# Fitting a nanobody to a bacterial URI domain protein

Our target is a bacterial URI domain-containing putative endonuclease: MPENSFPWFVYILRCKDNSLYTGITTNPDQRLLEHNHSTKGAKYTRGRRPVYLVYIEQQDSRSLASSREYAIKRLNRTDKEALIRDFEFSKI

Our starting binder is this nanobody: QVQLQESGGGLVQPGGSLRLSCAASGFTISDDSMSWVRQAPGEGREWVSYILRIDDRTYYADSVKGRFTIARDNVKNTLYLLMDSLKSDDTAVYYCARHRTSPESDSDSPANVVWGQGTQVTVSS

Folding the sequences together gives this model.
């Protein structure tokens, strides 16, 4: 199968301790499972389970998703929370 | 064992509309994220639309935004792709895809994706 059969998503997880984790994936459902139930998740989230998906956006390529991930990671907590809040209210 | 069966393809003139259906069996359509992917002759597969399991948010490739709509009908256990304003560039085989989860696989593993058999859409005058 071609490598770009699916979009890349940039996501934010809220951890048990209320900290935030940002990542990218082509399969958000599976990635959330990994973060909560597998050694294939991140070390950061393994110690802070359960984690919840609180933000997701599409990107057209892995490169664009990585750039956006970096930008989100650099936001202060107030701005990350604003991003999450706006996501929760944007459903049409 | 066919879990996904696409239908509704055909020949249509530019500017026309089609509704593609993807009948699911062996699982409940709302239990997993689903997508539509197309493959034009001599080209690789290109994603078209994605619907998330967790809140039914929808996502579209730039080439189809504003023209195509993904939706699911939980009563009929069926995924749809509503295609409007069709162009010759939309000519392709369209596949329905199921994004399963497995504790034993990676998030990007092809083994998590269940593909349908495809339905041909041809946009020609």
């Amino acid at each position: 199968m071609p490598e770009n059969s699916f979009p890349w998503f940039v996501y934010i997880l809220r951890c048990k301790d209320n900290s935030l984790y940002t990542g990218i994936t082509t399969n958000p459902d599976q990635r959330l499972l990994e973060h909560n139930h597998s050694t294939k998740g991140a070390k950061y989230t393994r110690g802070r389970r359960p984690v919840y998906l609180v933000y997701i956006e599409q990107q057209d390529s892995r490169s664009l998703a990585s750039s956006r991930e970096y930008a989100i990671k650099r936001l202060n907590r107030t701005d990350k929370e604003a991003l999450i809040r706006d996501f929760e209210f944007s459903k049409i | 064992q066919v879990q996904l069966q696409e239908s509704g393809g055909g020949l249509v003139q530019p500017g026309g509309s089609l509704r593609l259906s993807c009948a699911a069996s062996g699982f409940t359509i709302s239990d997993d994220s689903m997508s539509w992917v197309r493959q034009a002759p001599g080209e690789g597969r290109e994603w078209v639309s994605y619907i998330l399991r967790i809140d039914d948010r929808t996502y579209y490739a730039d080439s189809v935004k504003g023209r195509f709509t993904i939706a699911r009908d939980n009563v009929k256990n069926t995924l749809y792709l509503l295609m409007d304003s069709l162009k010759s560039d939309d000519t392709a085989v369209y596949y329905c895809a199921r994004h399963r989860t497995s504790p034993e696989s990676d998030s990007d593993s092809p083994a998590n994706v269940v593909w349908g058999q495809g339905t041909q859409v041809t946009v020609s005058s």

We number residues sequentially along each chain, with no antibody numbering scheme. Every structure and outcome here is a computational prediction, and none comes from an assay.

Let's walk across the site. At one side, the target's Phe6, Pro7 and Phe9 offer a patch of rings to the nanobody's aromatic side chains. Next comes a target helix bearing Asp29, Gln30, Leu33 and Glu34, approached by the nanobody's binding loops, the CDRs. Finally, the target's Gln58, Phe87 and Lys91 meet CDR2. Each design starts from the best one so far, which we call the parent sequence, and every replacement is in the binder.

## Glutamine in place of Arg57

With glutamine in place of Arg57, the binder is predicted to bind about as well as the parent sequence. In CDR2, the arginine rests against the target's Phe87 and Lys91, hydrogen bonding to Ser90 and the Phe87 backbone. Glutamine keeps only the Lys91 contact. New backbone hydrogen bonds elsewhere, to the target's Thr26 and Asp29, may compensate. We keep the parent sequence.

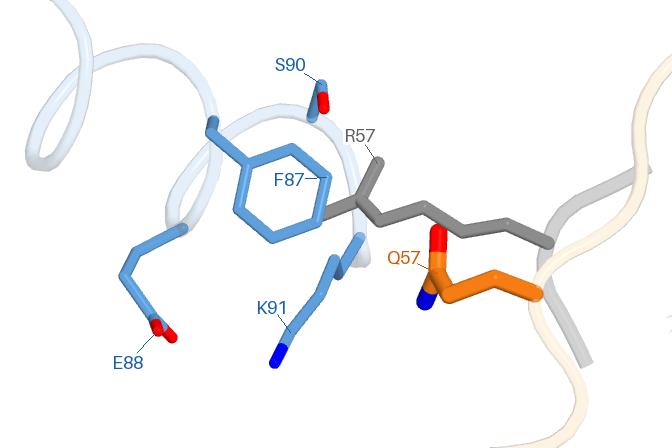
Glutamine in place of Arg57 near the target's Phe87, Ser90 and Lys91, with the old side chain gray, the new one orange and target residues blue. Each close-up shows one of several predicted models, with close polar atoms joined by dashes; the description keeps to bonds found in a majority of the models.

## Serine in place of Tyr59

The predicted effect of serine in place of Tyr59 is a reduction in binding. This CDR2 tyrosine lies against the target's Phe9 and Gln58. The serine design has no reliable modelled position on the target, so we can only infer that a small hydroxyl side chain cannot cover the surface the ring does. Tyrosine stays.

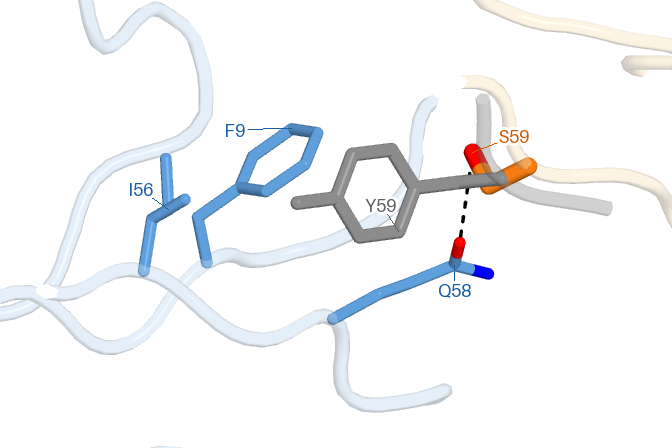
Serine in place of Tyr59, with the target's Phe9, Ile56 and Gln58.

## Phenylalanine in place of His99, isoleucine in place of Ser102

With phenylalanine in place of His99 and isoleucine in place of Ser102, computed binding is weaker than for the parent sequence. Both sit in CDR3, where His99 touches the target's Phe6 and Ser102 makes a backbone hydrogen bond to its Gln30. The new complex is too uncertain to read, and this design alone cannot separate the two replacements. We keep neither.

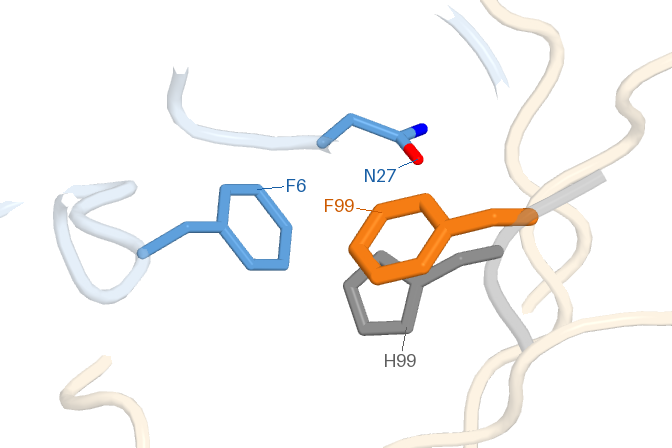
Phenylalanine in place of His99, with the target's Phe6 and Asn27.

## Leucine in place of Tyr50

Leucine in place of Tyr50 weakens predicted binding. The CDR2 tyrosine sits against the target's Pro7 and Phe9, both natural partners for an aromatic face. Leucine is hydrophobic too, but shorter and branched, so shape probably matters here, although we have no dependable model of its contacts. Tyr50 remains.

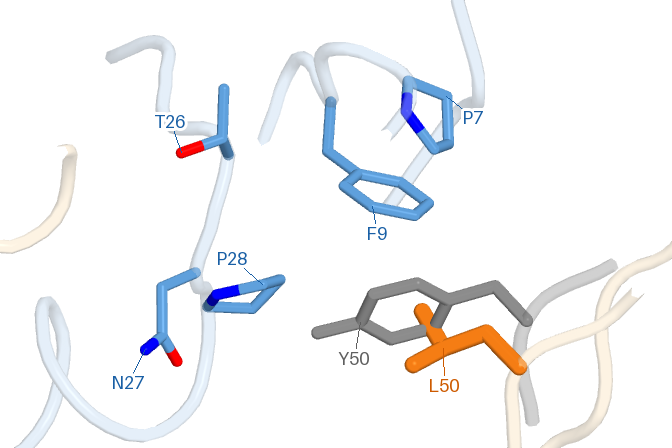
Leucine in place of Tyr50, with the target's Pro7, Phe9 and Thr26.

## Phenylalanine in place of His99

Introduced alone, phenylalanine in place of His99 lowers the expected affinity. So this replacement is harmful even without isoleucine at 102. Again the binder cannot be placed with confidence. Perhaps the space beside the target's Phe6 suits histidine's smaller, polar ring better than a larger, greasy one. We stay with histidine.

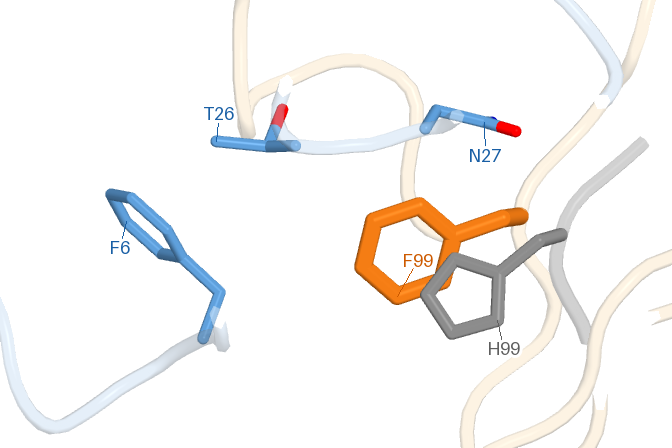
Phenylalanine in place of His99, with the target's Phe6, Thr26 and Asn27.

## Glycine in place of Ser33

With glycine in place of Ser33, the binder is predicted to bind better. The CDR1 serine hydrogen bonds to the target's Asp29, which glycine only grazes. But look at CDR2: Arg53 and Ile54 both gain backbone hydrogen bonds to that aspartate, and Ile54 settles against it.

There are costs, including the salt bridge from the binder's Arg53 to that same aspartate, a contact with the target's Ile56 and a hydrogen bond to its Phe87. Plausibly, removing the side chain lets the aspartate nestle against the binder's backbone, and that outweighs the losses. We carry Gly33 forward.

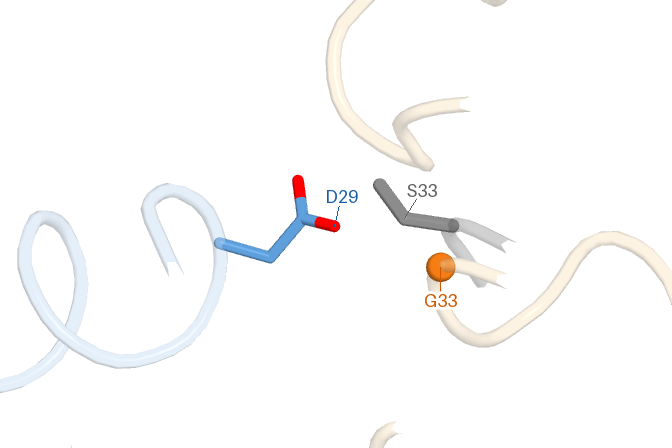
Glycine in place of Ser33, with the target's Asp29.

## Tyrosine in place of Arg100, leucine in place of Val113

Judged against the new parent sequence, tyrosine in place of Arg100 with leucine in place of Val113 reduces modelled binding. In CDR3, position 100 only skims the target before and after, while 113 keeps touching the target's Phe6. The binder's Glu104 loses a backbone hydrogen bond to the target's Lys40, but CDR2 gains contacts. The contacts offer no clear explanation, and we drop both replacements.

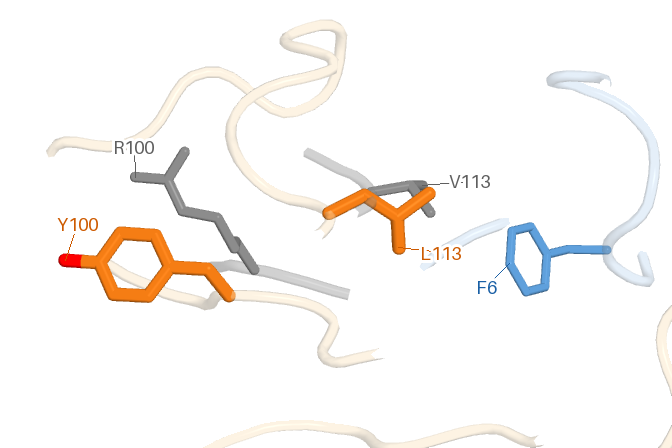
Leucine in place of Val113 and tyrosine in place of Arg100, with the target's Phe6.

## Lysine in place of Ser105

With lysine in place of Ser105, predicted binding is about the same as for the parent sequence. This CDR3 serine makes a backbone hydrogen bond to the target's Gln30, whereas lysine finds no lasting partner. In possible compensation, the binder's Thr101 reaches the target's Leu33, and its Asp106 no longer crowds the target's like-charged Glu34. Lysine is not adopted.

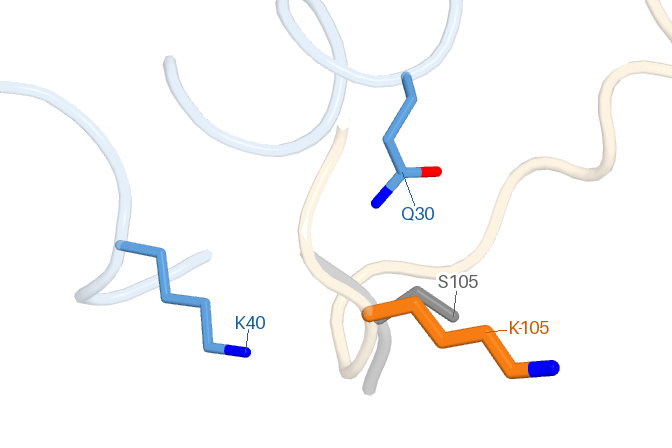
Lysine in place of Ser105, with the target's Gln30 and Lys40.

## Proline in place of Asp106

Proline in place of Asp106 leaves computed binding roughly as it is. The CDR3 aspartate sits near the target's Glu34, two negative charges together. Proline removes that pairing but only brushes the target's Glu34 and Lys40. The repulsion may simply cost little. The parent sequence stands.

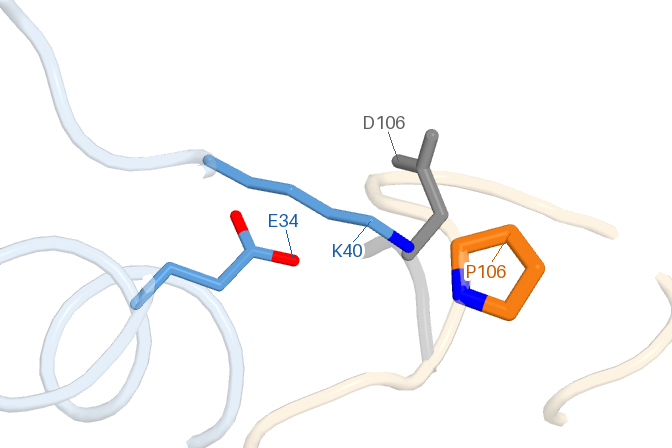
Proline in place of Asp106, with the target's Glu34 and Lys40.

## Lysine in place of Tyr59, arginine in place of Ser105

Introduced together, lysine in place of Tyr59 and arginine in place of Ser105 severely compromise the predicted affinity. In the parent sequence, Tyr59 covers the target's Phe9 and Gln58, and Ser105 bonds to its Gln30. No trustworthy arrangement emerges for this design. We might suspect the missing ring, since serine at 59 also hurts and lysine at 105 is tolerated, but neither replacement is tested alone. We discard both.

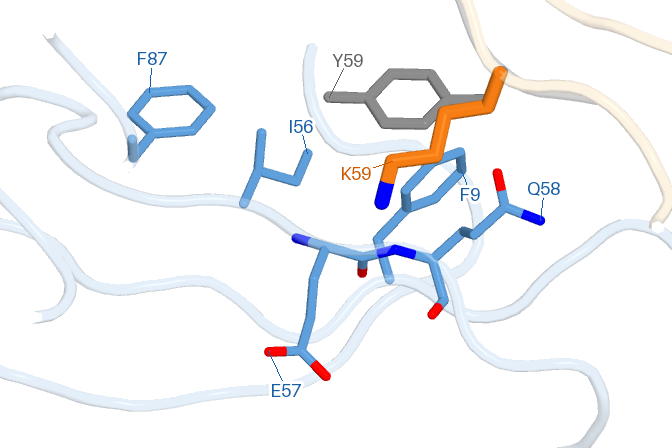
Lysine in place of Tyr59, laid onto the parent sequence's pose, with the target's Phe9, Ile56 and Gln58.

## Glycine in place of Ser105

With glycine in place of Ser105, the binder is expected to bind better. The backbone hydrogen bond to the target's Gln30 survives, so it needs no serine side chain. No contact is gained, and the binder's Glu104 loses its backbone bond to the target's Lys40, so contacts don't account for the improvement. Glycine's flexibility may let CDR3 turn with less strain. Gly105 joins Gly33 in the parent sequence.

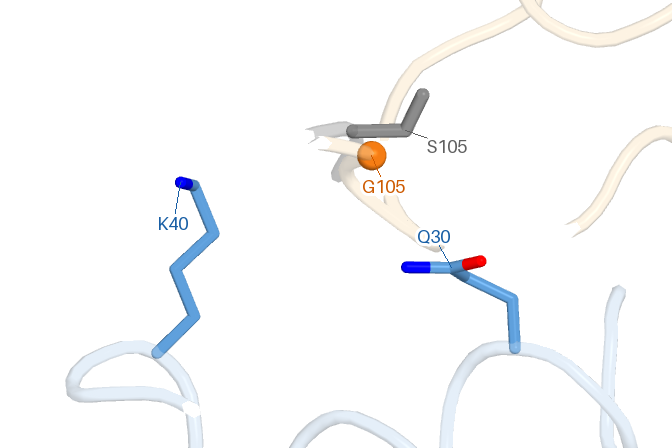
Glycine in place of Ser105, with the target's Gln30 and Lys40.

## Glutamate in place of Gly105

The computed effect of glutamate in place of Gly105 is a large reduction in binding. The backbone bond to the target's Gln30 persists, and CDR3 even gains hydrogen bonds elsewhere. However, the binder's Asp106 leaves the target's Lys40, and its Ser107 loses a hydrogen bond to the target's Glu34. Because lysine does about as well as serine here, bulk alone seems insufficient as an explanation. Extra negative charge on an acidic loop facing that glutamate may contribute. We keep glycine.

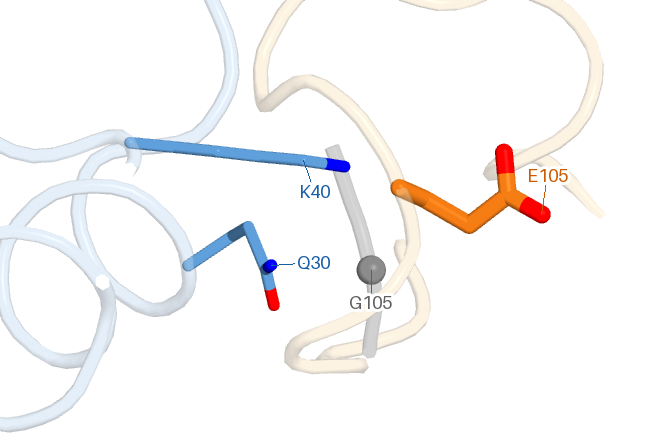
Glutamate in place of Gly105, with the target's Gln30 and Lys40.

## Glutamine in place of Glu104

With glutamine in place of Glu104, modelled binding is close to that of the parent sequence. Either CDR3 side chain makes only glancing contact with the target's Lys40, which suggests that this charge contributes little to the interface. Glu104 stays.

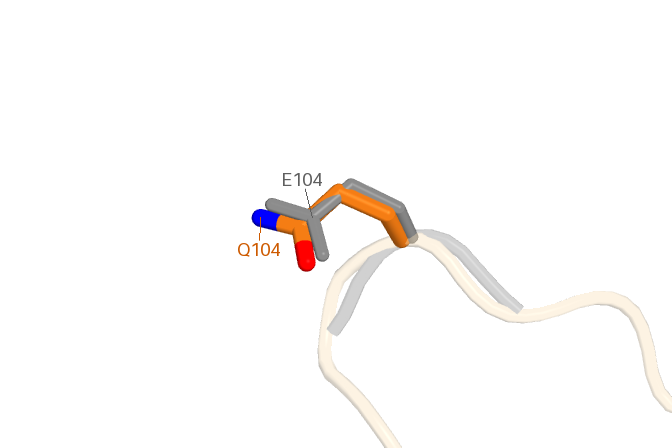
Glutamine in place of Glu104, with no target residue near enough to draw.

## Methionine in place of Ile54, arginine in place of Tyr59

Methionine in place of Ile54 with arginine in place of Tyr59 greatly weakens predicted binding. Ile54, in CDR2, makes a backbone hydrogen bond to the target's Asp29 and fits against its Leu32 and Leu53. Methionine hardly engages that surface. Arginine gives up the target's Phe9 and Gln58 for its Ile56 and Phe87.

The whole binder shifts, so that its Val37 and Trp47 lose the target's Phe6, and its Tyr50 loses the target's Pro7. Disturbing that patch probably explains much of the loss, though we cannot assign it to one replacement. Neither goes forward.

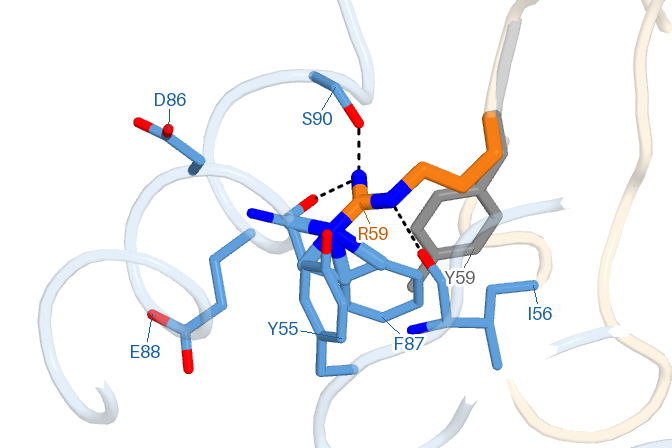
Arginine in place of Tyr59, with the old binder laid onto the new pose near the target's Ile56 and Phe87.

## Leucine in place of both Arg57 and Pro103

Introduced into the binder, leucine in place of both Arg57 and Pro103 improves the expected affinity. Leu57 keeps arginine's contacts with the target's Phe87 and Lys91 without putting a positive charge beside that lysine. In CDR3, proline scarcely reaches the target's Leu33, while Leu103 lies against both that residue and the target's His37. The binder's Gly33 also gains a backbone hydrogen bond to the target's Asp29.

Less repulsion and fuller hydrophobic contact could both help, and no design separates them. We carry both leucines forward.

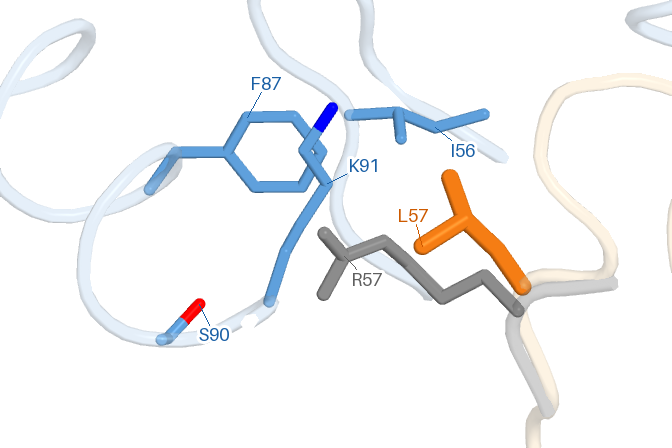
Leucine in place of Arg57, with the target's Ile56, Phe87 and Lys91.

## Aspartate in place of Gly33, leucine in place of Asn112

With aspartate in place of Gly33 and leucine in place of Asn112, the binder is predicted to bind far worse. Gly33 bonds through its backbone to the target's Asp29, while Asn112, in CDR3, lightly touches the target's Asn27 and Gln30. This design yields no convincing complex. Crowding one aspartate against another is a likely problem, but the leucine may share responsibility. We keep neither.

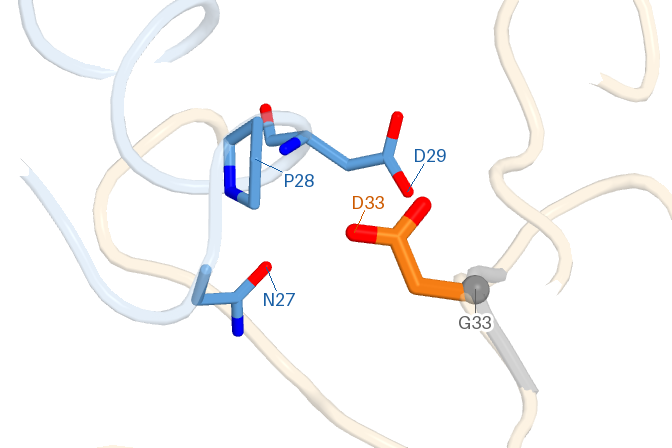
Aspartate in place of Gly33, laid onto the parent sequence's pose, with the target's Asn27, Pro28 and Asp29.

## Proline in place of Asp106, alongside Leu103 and Gly105

Judged against the current parent sequence, the predicted effect of proline in place of Asp106 is neutral. Proline removes the charge near the target's Glu34 but loosens the contact with its Lys40. The binder's Ser107 loses contacts along the target helix, while its Asp108 gains hydrogen bonds to the target's Thr25 and Thr26. These changes appear to balance, and Asp106 stays.

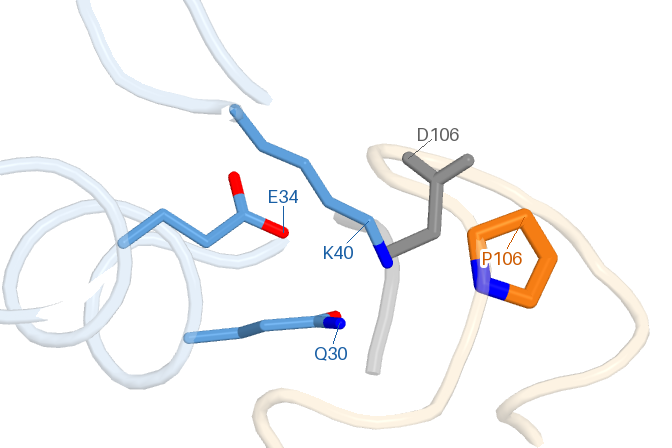
Proline in place of Asp106, with the target's Gln30, Glu34 and Lys40.

## What this target wants from a binder

Our best design has glycine in place of Ser33 and Ser105, and leucine in place of Arg57 and Pro103. It is predicted to bind far better than the starting nanobody, with a confidently modelled interface.

Here is its sequence: QVQLQESGGGLVQPGGSLRLSCAASGFTISDDGMSWVRQAPGEGREWVSYILRIDDLTYYADSVKGRFTIARDNVKNTLYLLMDSLKSDDTAVYYCARHRTSLEGDSDSPANVVWGQGTQVTVSS

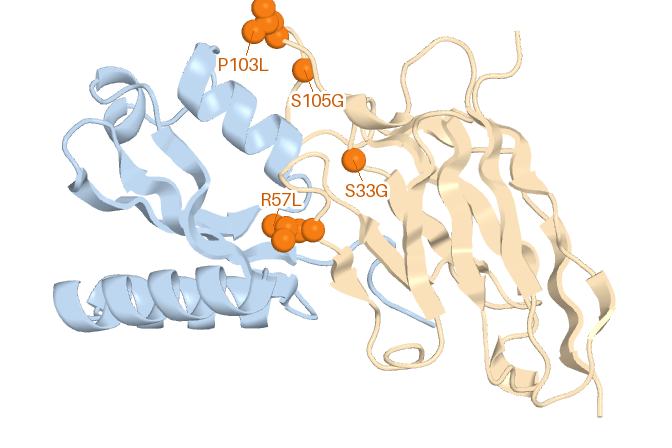
The final complex, with the target pale blue, the binder pale orange and side chains that differ from the start as orange spheres.

The predictions favor an aromatic surface against the target's Phe6, Pro7 and Phe9. The binder supplies it with Trp47, Tyr50, Tyr59, His99 and Trp115, supported by Val37 and Val113. Every design that replaces Tyr50, Tyr59 or His99 fares worse.

At the target's Asp29 and Gln30, they favor backbone hydrogen bonds, from binder positions 33, 53, 54, 102 and 105, with glycine the best residue tried at 33 and 105. They also favor leucines at binder positions 57 and 103, tested only as a pair, one facing the target's Phe87 and Lys91, the other its Leu33 and His37.

Removing the charge at binder position 104 or 106 makes little predicted difference. What the predictions warn against is changing those three rings, putting an acidic side chain at 105, and probably putting one at 33, right beside the target's Asp29.